# Tuning an antibody against a bacterial winged helix-turn-helix regulator

The target is a bacterial winged helix-turn-helix transcriptional regulator, possibly just one domain of it: MQSFCAQKLKTLADSTRLEVLELLMNGPKHVGEINAVLGLQQSLLSHHLKVLREEGFVTATRDGKAVLYQLDPAVERANAGKAIDLGCCLLSFESHR

The starting binder is an antibody Fv, made of heavy-chain (HC) and light-chain (LC) variable domains: VH: QVQLQQSGADLVRPGASVKLSCTASGFTITKRYMHWVKQRPEQGLEWIGRIDPENGETKYAPKFQDKATLTADTSSNTAYLQLSSLTSEDTAVYYCGRVDKKGSWGQGTTLTVSS VL: DIVMTQSQKLMSTSVGDRVSITCKASQIVSSIVAWYQQKPGQSPKPLIYLASTRYTGVPDRFTGSGSGTDFTLTINNVQSDDLADYFCLQNNSLPYTFGAGTKLELK

Here is the predicted structure of the unmutated complex.
Amino acid sequence: MQSFCAQKLKTLADSTRLEVLELLMNGPKHVGEINAVLGLQQSLLSHHLKVLREEGFVTATRDGKAVLYQLDPAVERANAGKAIDLGCCLLSFESHR
Amino acid sequence: QVQLQQSGADLVRPGASVKLSCTASGFTITKRYMHWVKQRPEQGLEWIGRIDPENGETKYAPKFQDKATLTADTSSNTAYLQLSSLTSEDTAVYYCGRVDKKGSWGQGTTLTVSS
Amino acid sequence: DIVMTQSQKLMSTSVGDRVSITCKASQIVSSIVAWYQQKPGQSPKPLIYLASTRYTGVPDRFTGSGSGTDFTLTINNVQSDDLADYFCLQNNSLPYTFGAGTKLELK
């Protein structure tokens, strides 16, 4: 439990990866749509998406010539789908004021 | 707060070169593409190009490929637009900015090319 | 290059009205369209990104819609402060391209 939770929290201790997850809480997005929000260099965005995918937070599927990202179906949600349940804690994104 | 402060208005002669500056605060430019835009009343807004300030890689709109040179100085958190072989068609307001959810544009620099 | 066409150059309206400003892309740009407001002597102010998401601080009366090639900025309950030029931008494909703009003025 603690080692598993620590690994998940380590992955989430990055503001870019948190922003990606927050975007995907509202449904799937193509890489170009994600980067229209973030404005990152392509290699940096690809790195963050790879980390999230390898840690089980997101999945990638081909949609024509584009890659579609979404929250991994195995990710548990709480608070009427507004939070991610990590088991040890809840990750919640508040609406901007 | 993302803020972009651009250099002041400039009056230059045809055939000269000019270098416009854009200094960022509230973010570090090394992780974001920095963009430049030209505005004239008859031509509207035209995207000039973007730069990756970390490695200096640039992309330009075709009409600006031989006119504009984008550079950046990461130590001063500043992006630059250099315009060469100036003509009256280069008279415009030039903006720097980000094109993302924290998109913000500088106040603009008025460049006047006159003999 | 992708041409962004704003077919109406000038629109006249009254305070309290609902106005829709259109923008059509010459090719599919997904939902990667932004909207900007510009008043005389000022830099463009961002309103909408990703076709429908408001920038922080933009009033709820501004809504964006569309995907693919057809995009709309709708201003509900127009205020006098909303009288300005409005531009769309596609940031899907290089080079990025803007619409020519739509000026909103009072009747």

Numbering is sequential along each chain. Antibody residues carry an HC or LC label, and unlabelled residues belong to the target.

The site comprises E19, G32, E33, A36, V37, L38 and L44 in helices, and K29, H30, G39, L40 and Q41 in loops. At the start, the heavy chain covers the stretch from V37 to Q41 and reaches E19, while the light chain lies against G32, E33 and V37. Every structure and every effect on binding described here comes from computation, not measurement.

## Round 1: HC Y33G + LC N91H

HC Y33G + LC N91H is predicted to improve binding. In CDR-H1, HC Y33 rests on L40 and Q41 and makes a backbone-to-backbone hydrogen bond with G39. Glycine gives up the packing but keeps that bond, which needs no side chain. In CDR-L3, histidine settles against A36, which the asparagine only grazes.

The gain comes even though HC T30 and HC D52 lose their hydrogen bonds to Q41. Either substitution could be responsible, and both are carried forward.

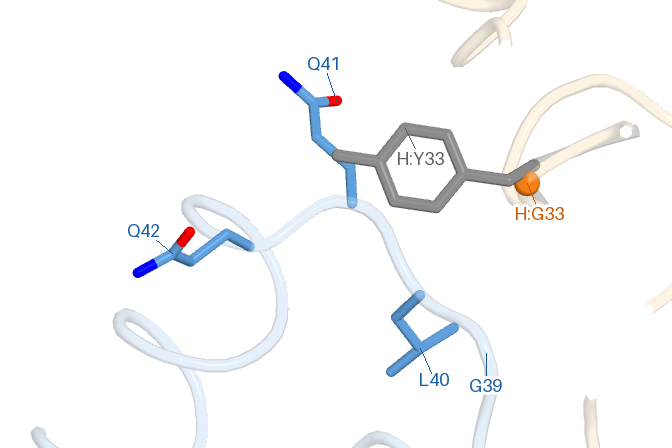
HC Y33G beside G39, L40, Q41 and Q42, with the old side chain in gray, the new one in orange and target residues in blue. Throughout, dashed lines are the polar contacts of just the one model drawn; the text goes by what most predictions agree on, which may be fewer bonds.

## Round 2: HC K101F + LC I32V

With HC K101F + LC I32V, predicted affinity falls. HC K101, in CDR-H3, forms a salt bridge with E19 and holds V37 through packing and a backbone hydrogen bond. Phenylalanine instead lies against E19, E22, L23 and L38, with no charge to offer the glutamates. The smaller LC V32 keeps E33 and A36 but loses G32.

The antibody shifts, gaining some contacts around V37 and L23 while its CDR-H1 loses hold of G39, L40 and L44. The new packing apparently cannot make up for that, and neither substitution is kept.

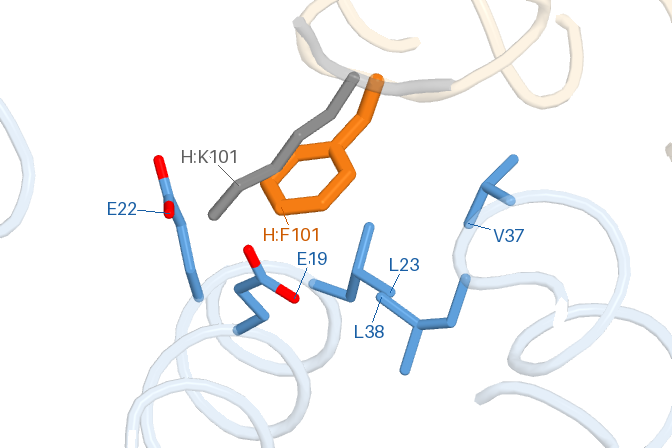
HC K101F with E19, E22, L23, V37 and L38, the old binder laid onto the new pose.

## Round 3: HC D52F + LC S30M

HC D52F + LC S30M is predicted to be advantageous. In CDR-H2, HC D52 touches only Q41, whereas phenylalanine covers L40 too, plausibly giving that leucine a hydrophobic partner. In CDR-L1, LC S30M trades a hydrogen bond to E33 for packing against H30.

Elsewhere, HC E57 gains a hydrogen bond to Q41 and HC D100 loses contact with G39. The pair joins the best design so far.

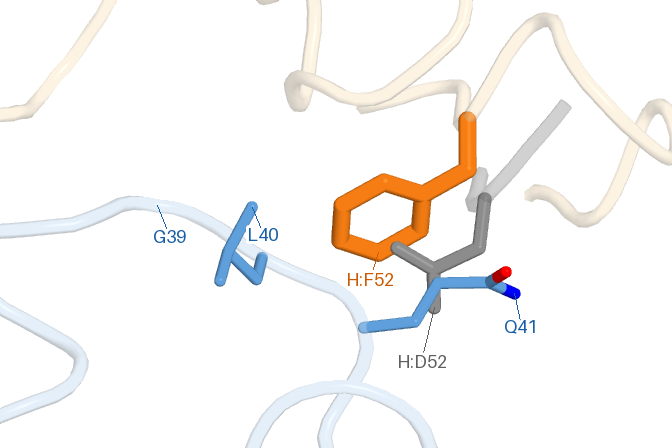
HC D52F next to G39, L40 and Q41.

## Round 4: LC I32K + LC L50Y

Predicted affinity drops sharply with LC I32K + LC L50Y. In the best design so far, LC I32 sits on G32, E33 and A36, and LC L50 of CDR-L2 lies against K29 and E33. The variant has no reliable placement on the target, so its contacts are unknown. A charged lysine may suit the small, nonpolar G32 and A36 poorly, and tyrosine may be too bulky. Both are discarded.

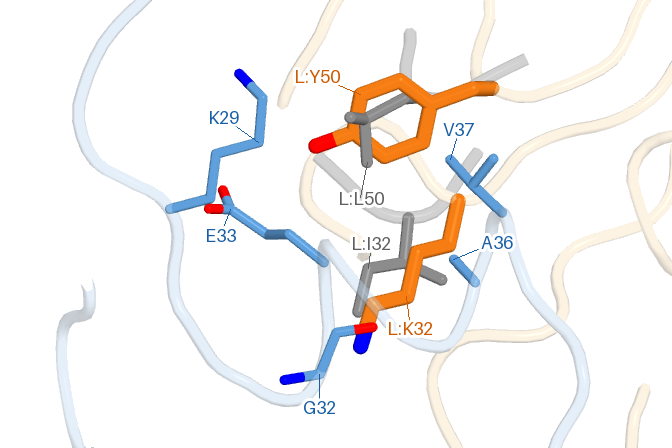
LC L50Y and LC I32K near K29, G32, E33, A36 and V37.

## Round 5: HC F52S + LC Y49P

HC F52S + LC Y49P is predicted to be severely damaging, and no convincing complex emerges. The substitutions remove the ring covering L40 and Q41 and the framework ring resting on V37. Serine is too small to replace the first, and proline could also distort the backbone leading into CDR-L2. Both rings stay.

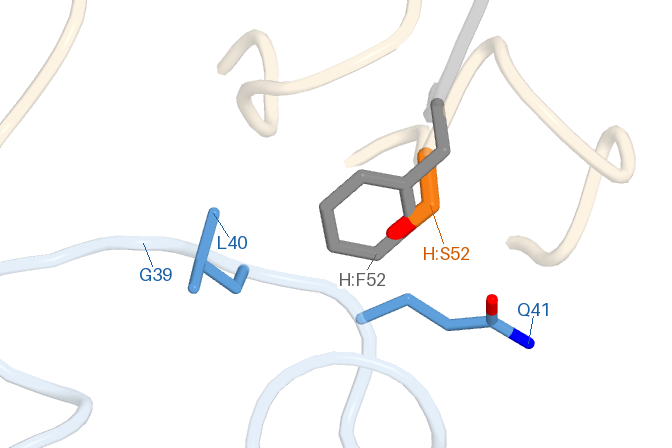
HC F52S beside G39, L40 and Q41.

## Round 6: HC E57L + LC Y49M

HC E57L + LC Y49M is predicted to impair binding. Leucine cannot reproduce the hydrogen bond from HC E57 to Q41 and only brushes that residue. Methionine finds no lasting contact where LC Y49 meets V37. Each gives up an interaction for little in return, and the pair is dropped.

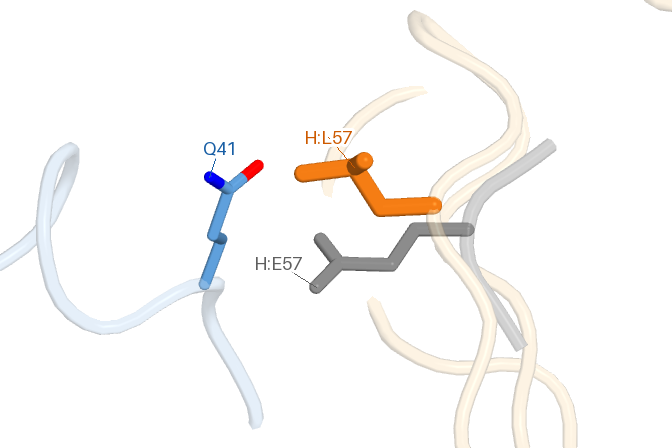
HC E57L and the target's Q41.

## Round 7: HC R32W + HC F52K

For HC R32W + HC F52K, predicted affinity falls steeply. In the best design so far, HC R32 forms a salt bridge with E19, hydrogen-bonds to the L38 backbone and lies against L40. Tryptophan lacks its charge, while lysine at HC 52 replaces a hydrophobic partner of L40 with a charged one. The variant's position is too uncertain to test either explanation, and it is set aside.

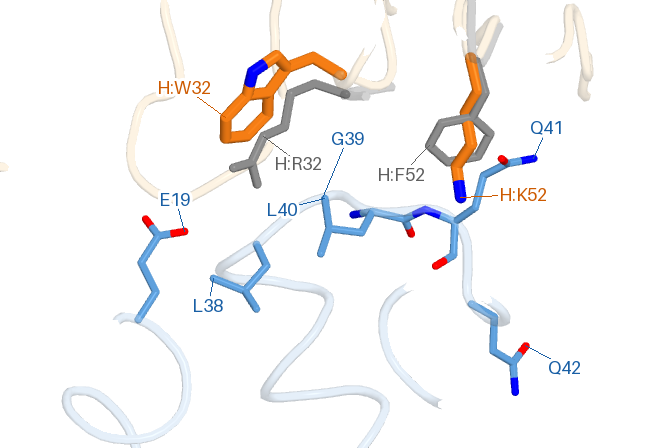
HC R32W and HC F52K with E19 and L38 through Q42, the variant laid onto the earlier design's pose.

## Round 8: HC G33L + HC D100N

HC G33L + HC D100N is predicted to impair binding heavily. Leucine touches G39, L40 and Q41, but the backbone hydrogen bond from HC 33 to G39 disappears, and HC F52 loses L40. HC N100 keeps the aspartate's packing on L38 and adds a hydrogen bond to its backbone.

The leucine may compete with HC F52 for room. Bulk alone does not rule out the G39 bond, since the original tyrosine makes it too. Neither substitution is retained.

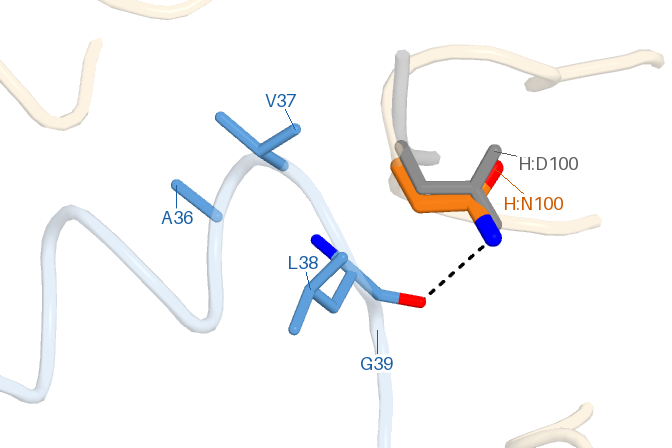
HC D100N alongside A36, V37, L38 and G39.

## Round 9: HC F52D + HC E54K

Predicted affinity falls with HC F52D + HC E54K. The restored aspartate reaches Q41 but not L40, reversing the change seen in round 3. HC K54 merely skims Q41, from a position with no stable contact before. HC D100 regains G39, but HC R32 loses its salt bridge to E19. The result fits a preference for phenylalanine at HC 52 without isolating it, and the best design so far stands.

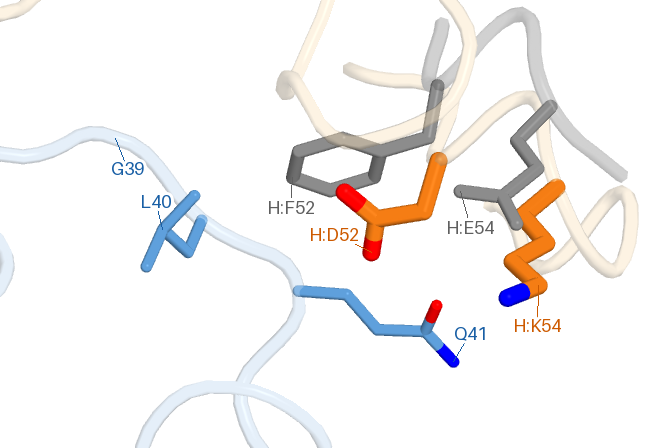
HC F52D and HC E54K near G39, L40 and Q41.

## Round 10: HC F52H + HC D100W

HC F52H + HC D100W is predicted to be highly damaging. Histidine keeps L40 but lets go of Q41. Where HC D100 touches L38, tryptophan spreads over L23, V37 and L38 and hydrogen-bonds to E19.

The binder moves, picking up contacts with N35, Q41 and K29. However, HC K101 loses its grip on V37, and HC E57 its bond to Q41. The large ring probably displaces interactions worth more than those it adds, and the pair is rejected.

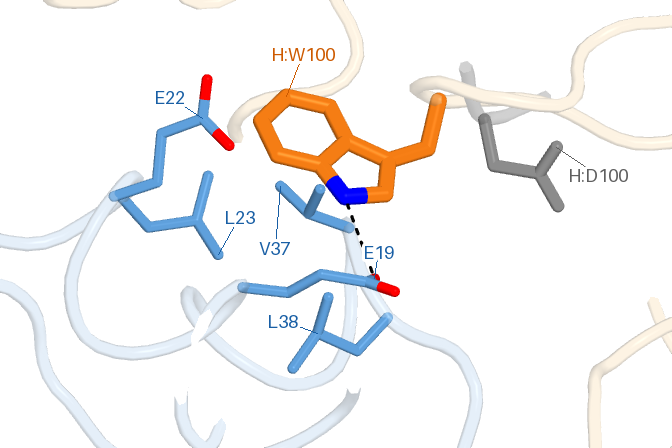
HC D100W with E19, E22, L23, V37 and L38, the old binder laid onto the new pose.

## Round 11: HC N55Q + LC H91V

HC N55Q + LC H91V is predicted to weaken binding. HC N55 hydrogen-bonds to Q41, while the longer glutamine only leans on it, suggesting that reach matters. Valine fails to maintain the contact between LC H91 and A36, and LC I32 loses A36 as well. Neither change is adopted.

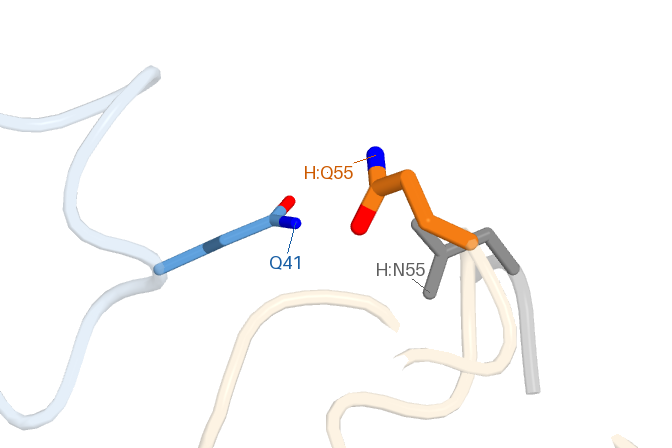
HC N55Q next to Q41.

## Round 12: LC L50W + LC H91Y

A large fall in predicted affinity follows LC L50W + LC H91Y. Tryptophan keeps the leucine's contacts with K29 and E33 and adds V37, while tyrosine touches A36 just as histidine does. Those contacts do not explain the result. The larger rings may disturb the fit elsewhere, since LC I32 loses E33 and HC R32 loses its E19 salt bridge. Both are left behind.

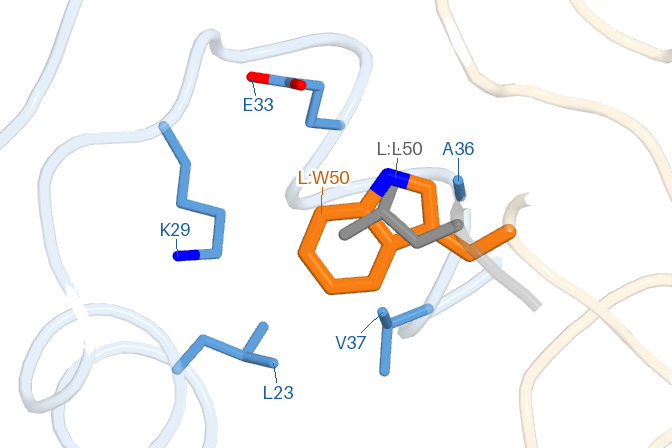
LC L50W among L23, K29, E33, A36 and V37.

## Round 13: HC R32D + HC K101D

HC R32D + HC K101D is predicted to be very damaging, leaving no trustworthy pose. In the best design so far, HC R32 pairs with E19, and HC K101 pairs with E22 while holding V37. Aspartates would put negative charges opposite both glutamates, so repulsion is a likely cause. The basic residues stay.

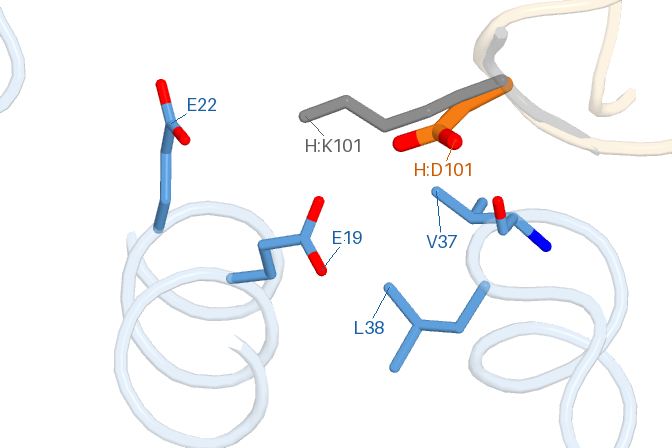
HC K101D with E19, E22, V37 and L38, the variant laid onto the earlier design's pose.

## Round 14: HC R32D + HC F52L

Predicted affinity plunges with HC R32D + HC F52L, and the binding mode is unresolved. Aspartate can replace neither the arginine's salt bridge to E19 nor its hydrogen bond to the L38 backbone. Leucine preserves hydrophobicity beside L40 and Q41, but its effect cannot be separated from the charge reversal. The variant goes no further.

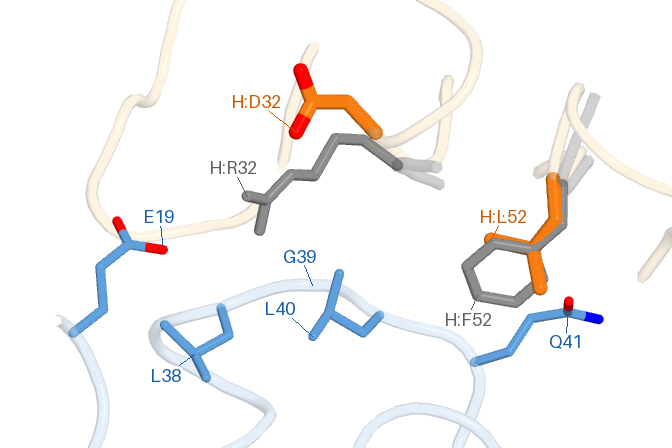
HC R32D and HC F52L with E19 and L38 through Q41, the variant laid onto the earlier design's pose.

## Round 15: HC V99D + LC I32K

HC V99D + LC I32K is predicted to impair binding severely, with no dependable docking. HC V99 lies at the edge of A36, and LC I32 covers G32, E33 and A36. Both substitutions bring a charge toward that alanine, where shedding water would probably be costly. As in round 4, the nearby E33 is not enough to rescue a variant with lysine at LC 32. Both are dropped.

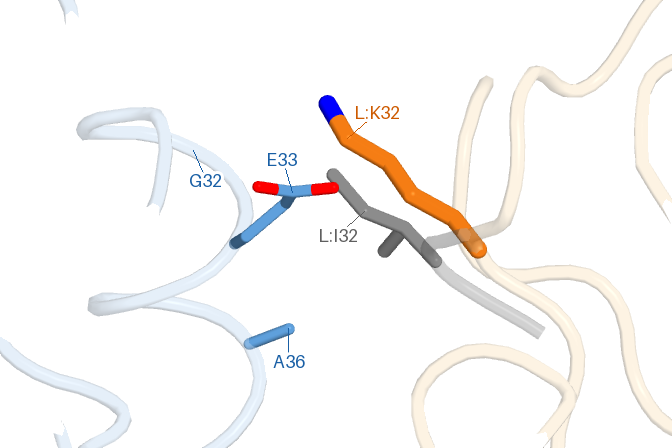
LC I32K beside G32, E33 and A36.

## Round 16: HC K31N + HC D100Q

With HC K31N + HC D100Q, predicted affinity declines. HC K31 lightly touches G39 and L40, whereas asparagine rests on L44. Glutamine at HC 100 keeps L38 and adds V37. The contacts offer no clear reason for the decline, and the best design so far is unchanged.

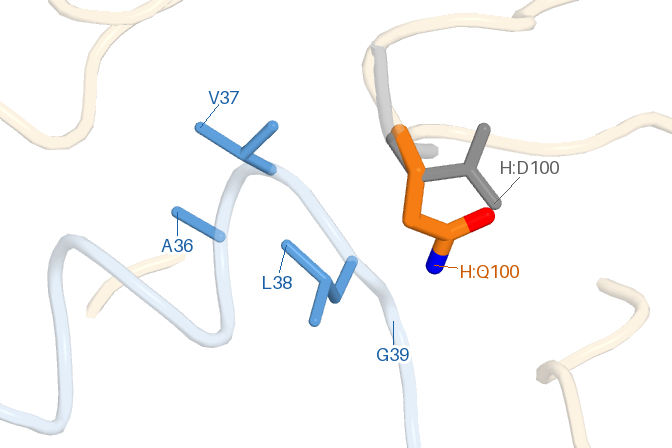
HC D100Q near A36, V37, L38 and G39.

## Round 17: HC K101D + LC I32F

HC K101D + LC I32F is predicted to be strongly damaging, and the antibody cannot be placed with confidence. Aspartate again faces E22 in place of a lysine that pairs with it and holds V37. Phenylalanine may also overfill the isoleucine's spot on G32, E33 and A36. Neither is kept.

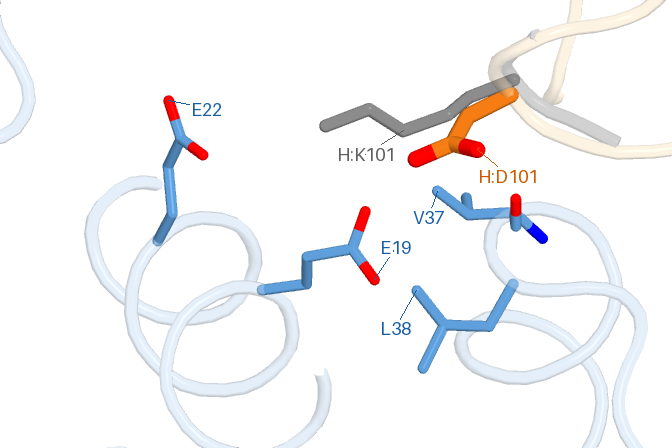
HC K101D with E19, E22, V37 and L38, the variant laid onto the earlier design's pose.

## Round 18: HC N55T + HC R98Y

Predicted affinity rises with HC N55T + HC R98Y. Threonine, short and polar like asparagine, preserves the hydrogen bond to Q41. Neither arginine nor tyrosine at HC 98 makes a persistent target contact, so any effect there is presumably indirect, perhaps through the shape of CDR-H3.

HC R32 gains a hydrogen bond to the V37 backbone while leaving L40, and HC D100 regains G39. Both substitutions are carried forward.

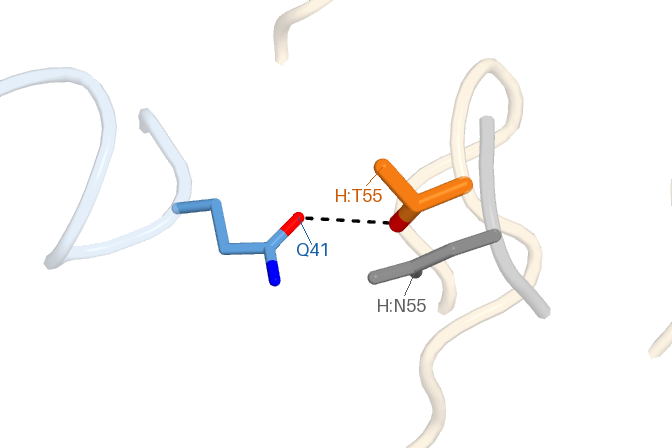
HC N55T beside Q41.

## The resulting design

The best design overall is the one from round 18: VH: QVQLQQSGADLVRPGASVKLSCTASGFTITKRGMHWVKQRPEQGLEWIGRIFPETGETKYAPKFQDKATLTADTSSNTAYLQLSSLTSEDTAVYYCGYVDKKGSWGQGTTLTVSS VL: DIVMTQSQKLMSTSVGDRVSITCKASQIVMSIVAWYQQKPGQSPKPLIYLASTRYTGVPDRFTGSGSGTDFTLTINNVQSDDLADYFCLQHNSLPYTFGAGTKLELK

It carries HC Y33G + D52F + N55T + R98Y and LC S30M + N91H. Its interface is modelled with confidence, and it is predicted to bind far better than the starting antibody.

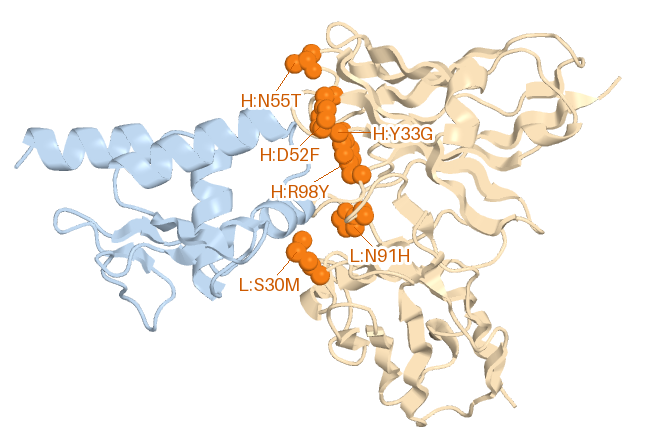
The whole final complex, with the target in pale blue, the binder in pale orange and side chains that differ from the start as orange spheres.

## What this target wants

Because substitutions come in pairs, preferences at single positions are inferences. The predictions favor a heavy chain that grips the target's backbone from V37 to G39, using HC R32, HC G33 and HC K101. Long, basic side chains at HC 32 and HC 101 also suit the neighboring E19 and E22, although salt bridges are not among the final design's main contacts.

Around them, the predictions favor phenylalanine at HC 52 to cover L40 and Q41, with hydrogen-bonding partners for Q41: a short one at HC 55 and glutamate at HC 57. The compact HC D100 fits against L38 and G39, and HC K31 reaches L44.

From the light chain, the favored pattern is moderately sized, uncharged packing: LC M30 on H30, LC I32 on G32, E33 and A36, LC Y49 on V37, LC L50 on K29 and E33, and LC H91 on A36.

The predictions argue against acidic residues at HC 32 or HC 101, new charges beside A36, and extra bulk at HC 33, HC 100, LC 32 or LC 50. Added packing tends not to pay when it costs the backbone hydrogen bonds to V37 and G39.